Minibinder design against a DWNN domain-containing protein

The target is a DWNN domain-containing protein from Gnathostomata, possibly a single domain of it.

Target sequence: MAHIHYKFSSKLSYDTVVFDGPNISLTDLKKQIMGREKLRAGDCDLQIINAQTKEEFTEDGGHIPKGSSVIVRRIPLIGVKSSSNSRFVDRQNANVLGFFL

Starting design: SMVERDTEAMKDKLRELIREIEEMLETSEDYDLILIMIDSDIRYARAFLRYLRKKGAPEEYIKEIQELMKEFEELKKKVEEKKNQ

This is the structural model for those sequences.
């Protein structure tokens, strides 16, 4: 079984996500962390940063390798919520909010 | 209105992010990570300003977000000073 070690930036200790294979997709990692922390995807998104390289993992950046340590932050949702109204500011192209690191 | 509600929600989230940065400054000396987090938060606020401008939001809402962006810039300066000590 493979592991990712994650820590919310406000916490002192790491927790662990377990999965099969050499890496986990960013989407799956966010889902597992939200499930463990009891966070709803409709309320926030997560920013995932490699704790050692300080590089942010982006949705287009592929997968996080097993054994990585990551810093996690809850970040605001821009332009989401409510099925009747869309507020997505710049989502037509790549997700521009978090990737310009 | 939708724009007013969205603006109040965003202000609350940005204030939460400011508190997170301040808390990290008390418990961590990883200033490079903190600077990356601040720059990311400023980018989120800037994207929300683009959303407000697209929606034709009253200028007062834009200024409220810009005031919070100034708080992030002040935090950035504080962290840069600590990094250089």
């Amino acid at each position: 079984m493979a592991h990712i070690h994650y820590k919310f930036s406000s916490k002192l200790s790491y927790d662990t996500v377990v999965f099969d294979g050499p890496n986990i997709s960013l989407t799956d990692l966010k889902k597992q962390i939200m499930g463990r922390e009891k966070l709803r995807a409709g309320d926030c998104d997560l920013q995932i940063i490699n704790a050692q390289t300080k590089e942010e993992f982006t949705e287009d950046g592929g997968h996080i390798p097993k054994g990585s340590s990551v810093i996690v932050r809850r970040i605001p949702l821009i332009g989401v919520k409510s099925s009747s109204n869309s507020r997505f500011v710049d989502r037509q192209n790549a997700n521009v909010l978090g990737f310009f690191l | 209105s939708m724009v007013e509600r969205d603006t109040e929600a965003m202000k609350d989230k940005l204030r939460e992010l400011i508190r997170e940065i301040e808390e990290m400054l008390e418990t961590s000396e990883d200033y490079d990570l903190i600077l990356i987090m601040i720059d990311s938060d400023i980018r989120y606020a800037r994207a929300f300003l683009r959303y407000l401008r697209k929606k034709g939001a009253p200028e007062e809402y834009i200024k409220e977000i810009q005031e919070l962006m100034k708080e992030f810039e002040e935090l950035k300066k504080k962290v840069e000073e600590k990094k250089n000590q």

All structures and binding effects here are predicted by a model, not observed in experiments. Target residues are always labelled as such, and all others belong to the binder.

The 85-residue design meets the target mainly through two helices. On helix 1, M10, K13 and L17 rest against target P76, E16 pairs with target R74, and E20 forms a salt bridge with target R73 and a hydrogen bond to target S9. D30, in the following loop, pairs with target K54. Helix 2 lies across the target's strands: L33 sits on target I49 and K54, M37 and D41 meet target R73, S40 hydrogen-bonds to target Q47, and Y44 covers target I75 and P76. This design is the first parent sequence, and each mutant is compared with the current parent.

Mutant 1. The changes are E16D in helix 1 and F48K in helix 2. E16 forms a salt bridge with target R74, while F48 grazes target I78. It would seem that the pair leaves predicted affinity lower, so the parent sequence stays. The model cannot place the mutant reliably. The shorter acid may fall short of the arginine, or lysine may suit a hydrophobic neighbor poorly.

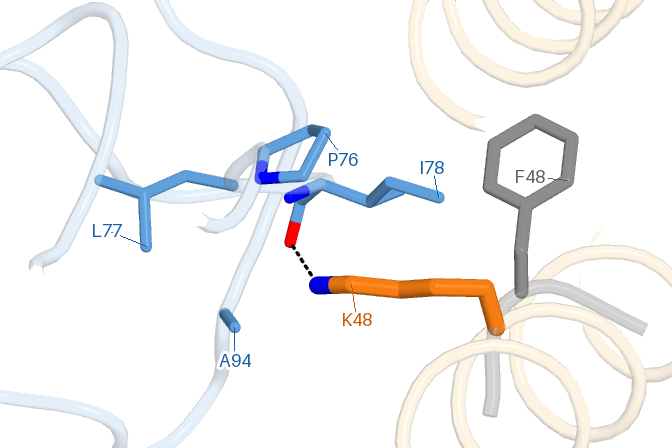
F48K near target P76, L77 and I78, with the old side chain gray, the new one orange and target residues blue. These views use one predicted model apiece and draw its polar contacts as dashes; the text follows the consensus of the predictions, so the two can differ.

Mutant 2. M37A, D41E and A47R all fall in helix 2. M37 packs against target R73 and makes a backbone hydrogen bond to it, D41 pairs with its charge, and A47 has no stable partner. Modelled engagement of the target wanes, and the changes are dropped. No dependable pose emerges. Disturbing two partners of target R73 at once is a plausible cause, though the added bulk of R47 may also matter.

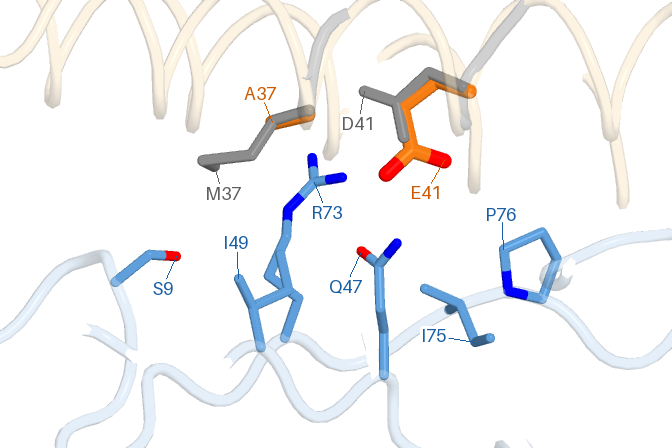
M37A and D41E, overlaid on the parent's pose, with target S9, Q47, I49 and R73.

Mutant 3. D6E lengthens a helix 1 acid that brushes target R87, and D30H replaces the loop's salt-bridge partner for target K54. Predicted affinity goes down, and the parent sequence is kept. The binding position becomes uncertain. D6E preserves its charge, so the likelier cost is histidine's inability to form an ion pair with lysine.

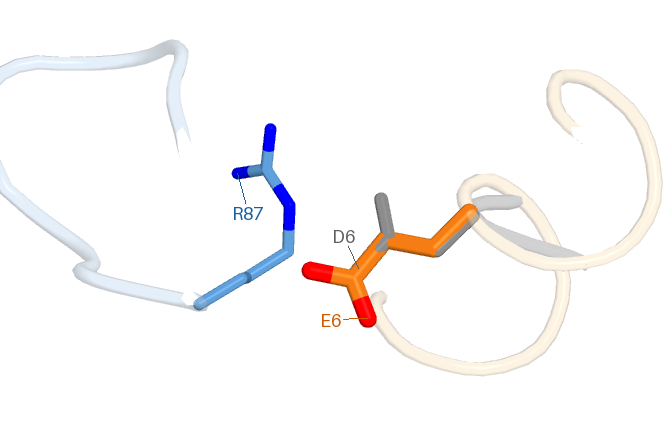
D6E, overlaid on the parent's pose, beside target R87.

Mutant 4. D12A and K13W are neighbors in helix 1. D12 makes no lasting contact, while K13 lies on target P76 with its positive charge close to target R74. From what the model says, the pair likely enhances binding, and this mutant becomes the parent sequence. The pose shifts, W13 packs against target I75 and P76, and A12 stays out of contact. Trading charge repulsion for a broad ring on a hydrophobic patch is a reasonable explanation, although the two changes are not tested apart.

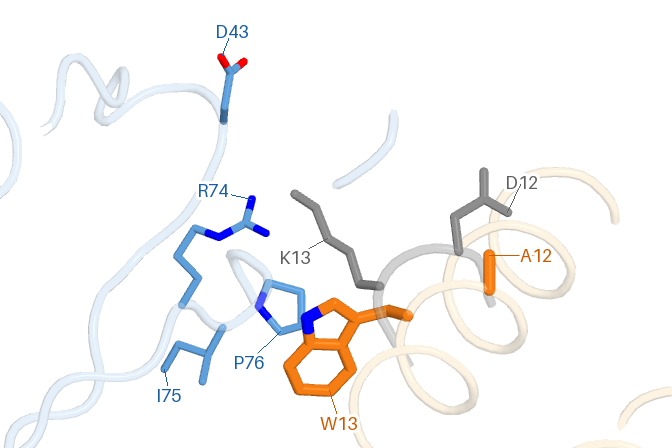
K13W and D12A with target D43, R74, I75 and P76.

Mutant 5. M24K alters a helix 1 residue that just reaches target S9, and S40T adds a methyl group to the helix 2 residue that hydrogen-bonds to target Q47. Relative to the parent sequence, the pair weakens the predicted association and is discarded. With no trustworthy pose, the contacts cannot say whether the new charge or the branched side chain is responsible.

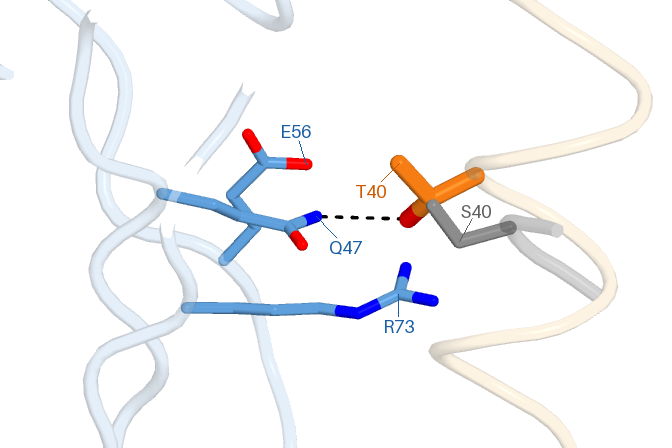
S40T with target Q47, E56 and R73.

Mutant 6. This combines W13Y, M24T and F48V. W13 covers target I75 and P76, M24 grazes target S9, and F48 has no stable contact in this parent. If we introduce all three, the model shows roughly steady binding, so the parent sequence stands. In a shifted pose, Y13 keeps target P76 and hydrogen-bonds to the backbone of target R74. T24 brushes target S9 and S10, V48 brushes target I78, and T27 and M37 pick up target L12 and S9, respectively. A second aromatic side chain appears workable at position 13.

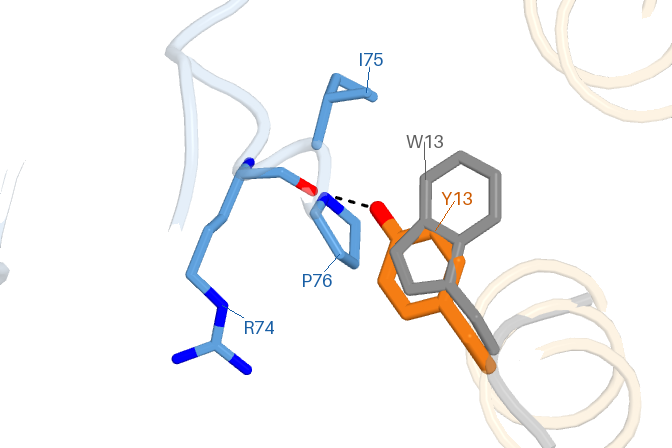
W13Y with target R74, I75 and P76.

Mutant 7. I36V and S40T sit one turn apart on helix 2, where I36 leans on target K54 and S40 bonds to target Q47. It would seem that the pair leaves predicted affinity about where it was, and neither is adopted. The binder repositions, with V36 against target I49 and D32 against target K54. T40 retains the hydrogen bond to target Q47 and adds packing there. Threonine can evidently do serine's job, which casts suspicion on M24K in mutant 5.

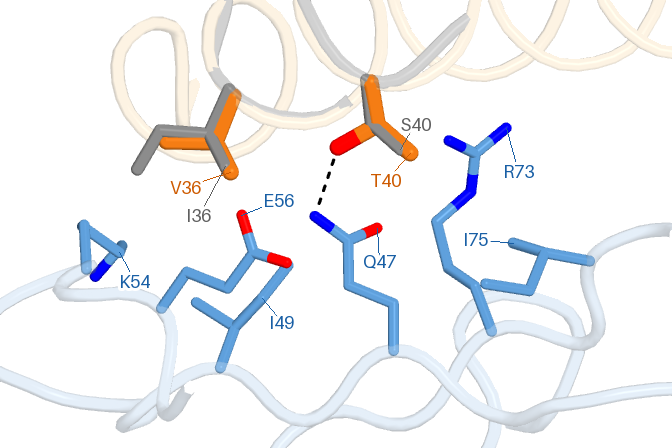
S40T and I36V, with the old binder overlaid on the new pose, near target Q47, I49, K54 and R73.

Mutant 8. L33K and R50Y are both in helix 2. L33 nestles among target I49, K54 and I71, whereas R50 has no regular partner. Predicted engagement of the target falls off, and the parent sequence is retained. The model settles on no clear pose. Lysine at 33 would bring a charge against two isoleucines and another lysine, making it the more probable culprit.

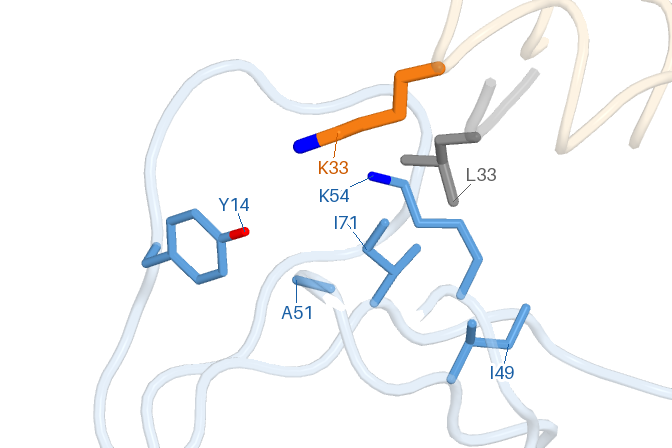
L33K with target I49, A51, K54 and I71.

Mutant 9. D30N neutralizes the loop acid paired with target K54, and A47S adds a hydroxyl at a helix 2 position without stable contact. Predicted affinity goes down, so neither change is kept. The pose moves, and neither N30 nor S47 holds on to the target. Asparagine is nearly the same shape as aspartate, suggesting that the charge is what counts.

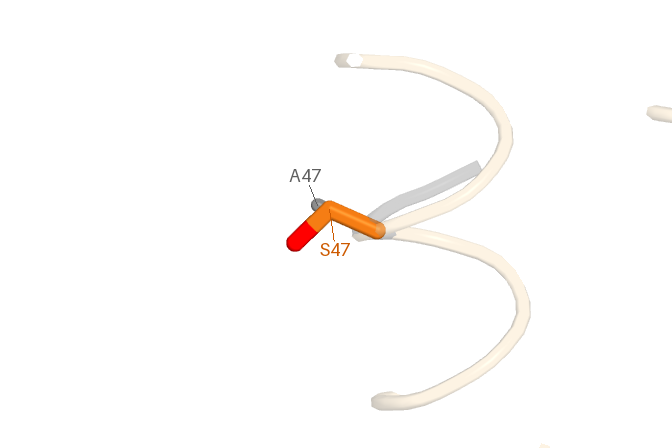
A47S, with the old binder overlaid on the new pose and no target residue close enough to draw.

Mutant 10. D30N again replaces the partner of target K54, now alongside Y51H, at a helix 2 site with no persistent contact. From what the model says, the pair likely diminishes binding, and the parent sequence stays. No reliable pose results. A second decline with a different companion change strengthens the case for the salt bridge.

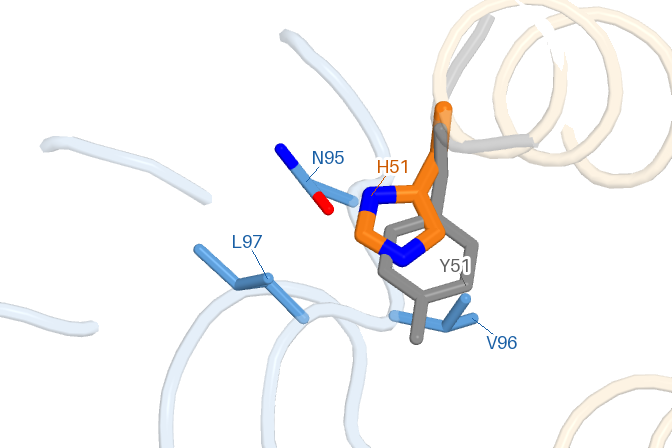
Y51H, overlaid on the parent's pose, with target N95, V96 and L97.

Mutant 11. D6F and M24R lie near opposite ends of helix 1. D6 has no stable contact in this parent, and M24 lightly meets target S9. Relative to the parent sequence, the modelled association weakens, and both changes are dropped. In the altered pose, F6 only skims target F100, while R24 approaches the like charge of target K7. Repulsion there could also explain the result with M24K, and fits the tolerance of neutral threonine.

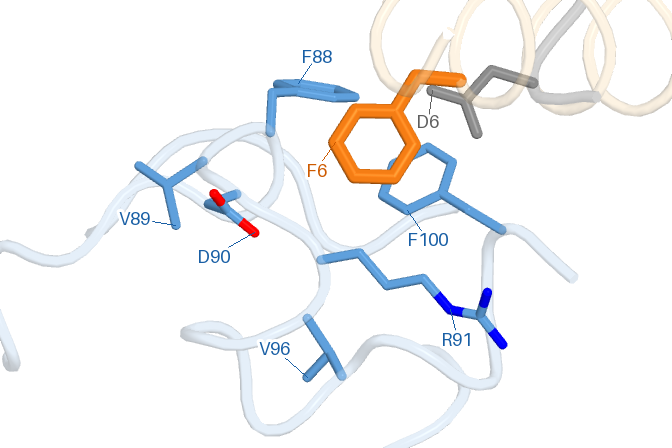
D6F with target F88, V89, V96 and F100.

Mutant 12. The changes are M2E, A9M and D30Q. M2 and A9 in helix 1 have no regular partners, and D30 pairs with target K54. If we introduce these, we see looser predicted binding, so the parent sequence remains. The binder shifts, leaving E2 free, M9 grazing target P76, L77 and I78, and Q30 grazing target K7. E20 also loses its salt bridge to target R73. These glancing contacts probably cannot make up for the missing charge at 30.

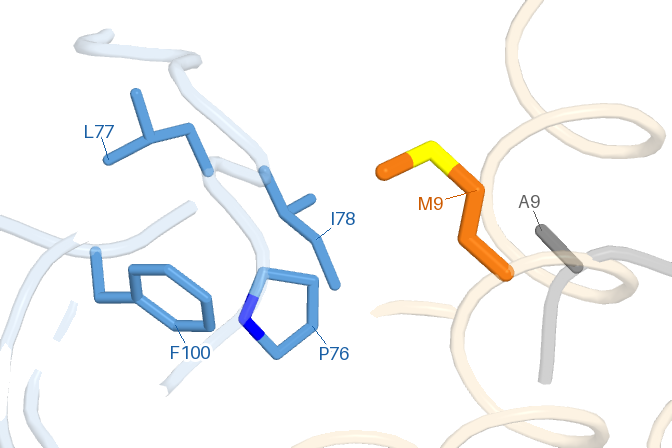
A9M with target P76, L77, I78 and F100.

Mutant 13. M10I in helix 1 joins R43M and R50Q in helix 2. M10 brushes target P76 and I78, R43 forms a salt bridge with target E56, and R50 has no stable contact. It would seem that the three leave computed affinity essentially unchanged, and they are not carried forward. With the pose shifted, I10 packs against target I78 and M43 against target F100, while Q50 stays free. T27 gains target L12, and F48 gains target P76. The new packing may offset the lost ion pair.

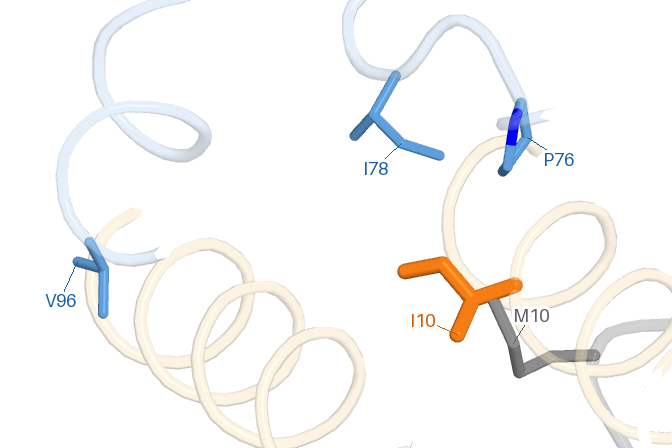
M10I with target P76, I78 and V96.

Mutant 14. M2R, L17N and R19E are all in helix 1. Only L17 reaches the target, making slight contact with target R73. Modelled engagement of the target intensifies, and this mutant becomes the parent sequence. The changed residues' contacts do not explain it: N17 still only grazes target R73, and R2 and E19 hold nothing steadily. The binder does resettle, bringing A9 onto target I78, E20 onto target S10 and M37 onto target S9, while E20 gives up its salt bridge to target R73. The benefit may come from this overall fit.

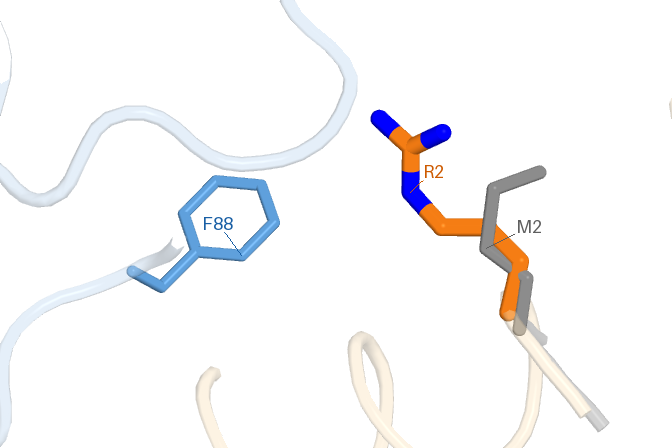
M2R, with the old binder overlaid on the new pose, near target F88.

Mutant 15. I36V and L49V each trim a helix 2 side chain. I36 rests against target K54, and L49 has no lasting target contact. Predicted affinity goes up sharply, and both changes enter the parent sequence. V36 only lightly meets target I49 and K54, V49 stays out of contact, and L33 gains packing against target I49. Smaller side chains may let the helix seat better, but the contacts hardly account for so large a gain. I36V brought no advance alongside S40T in mutant 7, so it cannot be credited alone.

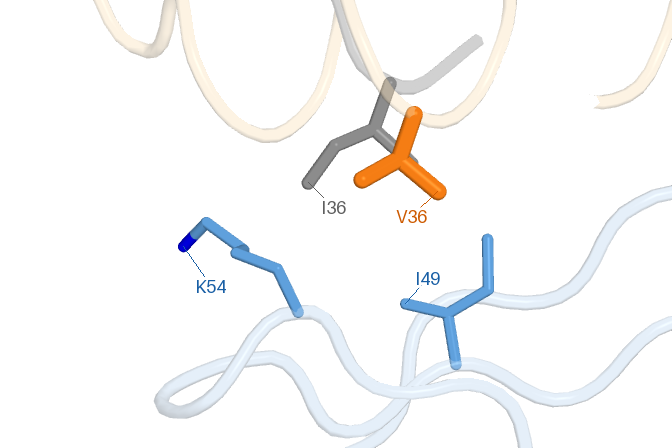
I36V with target I49 and K54.

Mutant 16. The changes are R2H and L33S. In this parent, R2 hydrogen-bonds to the backbone of target V80, and L33 sits among target I49, K54 and I71. From what the model says, the pair likely diminishes binding greatly, and it is rejected. H2 loses its contact, and S33 keeps only a hydrogen bond to target K54. A9 and M10 let go of target I78, and D32 of target K54. V36 gains target K54, R50 bonds to the backbone of target F100, and Y51 reaches target I78. These apparently cannot replace the hydrophobic contact at 33 and the hold of helix 1.

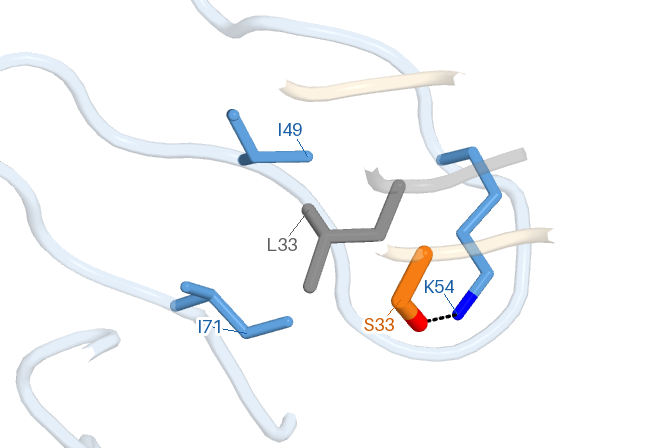
L33S with target I49, K54 and I71.

Mutant 17. M10Q replaces a helix 1 residue lying on target I78 and F100, and L33M replaces the leucine against target I49, K54 and I71. Relative to the parent sequence, the pair weakens the predicted association and is not kept. Q10 retains target I78 but loses target F100, while M33 keeps all three partners and adds target A51. A polar amide on the hydrophobic patch may be the cost, or flexible methionine may fit less well than leucine.

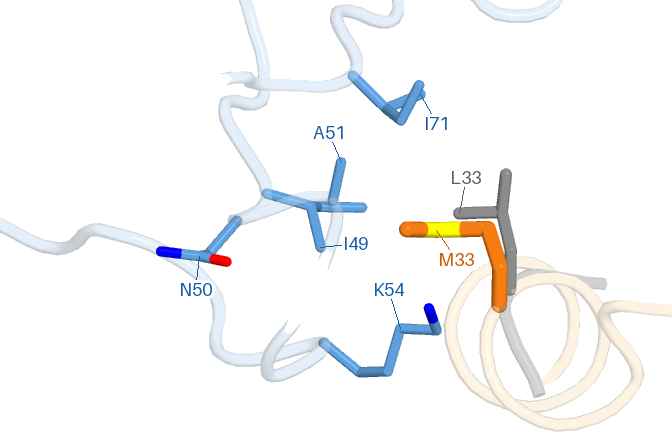
L33M with target I49, A51, K54 and I71.

The best design overall is mutant 15, carrying M2R, D12A, K13W, L17N, R19E, I36V and L49V. It is predicted to bind far better than the start, with a confidently modelled interface.

Final sequence: SRVERDTEAMKAWLRENIEEIEEMLETSEDYDLILVMIDSDIRYARAFVRYLRKKGAPEEYIKEIQELMKEFEELKKKVEEKKNQ

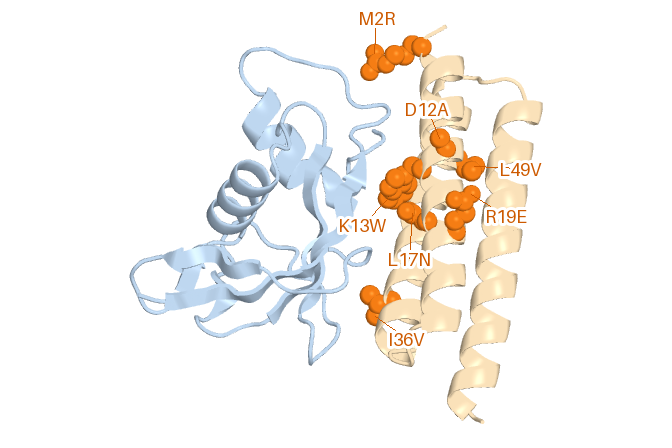
The final complex, with the target pale blue, the binder pale orange and the side chains that differ from the start as orange spheres.

The predictions favor hydrophobic cover at two places, though every inference rests on combined changes. One is target I49 and I71, met by leucine at 33; mutants with lysine, serine or methionine there all fare worse. The other runs from target I75 to I78 and takes in target F99 and F100. It suits an aromatic at 13, tryptophan or tyrosine, and a nonpolar residue at 10, supported by A9, Y44, A47, F48 and Y51.

Around these patches, the predictions favor complementary polar groups. Best supported is aspartate at 30 for target K54, since every mutant lacking it declines. The final design also pairs D41 with target R73 and R43 with target E56, though the latter appears replaceable by packing. A small hydroxyl side chain at 40 serves target Q47, E20 hydrogen-bonds to target S9 and S10, and R2 reaches the backbone of target V80. Valines at 36 and 49 are favored as a pair. The predictions argue against positive charge at 13 or 24, near target R74 and K7, against polar residues at 33 and probably 10, and against disturbing M37 and D41 together.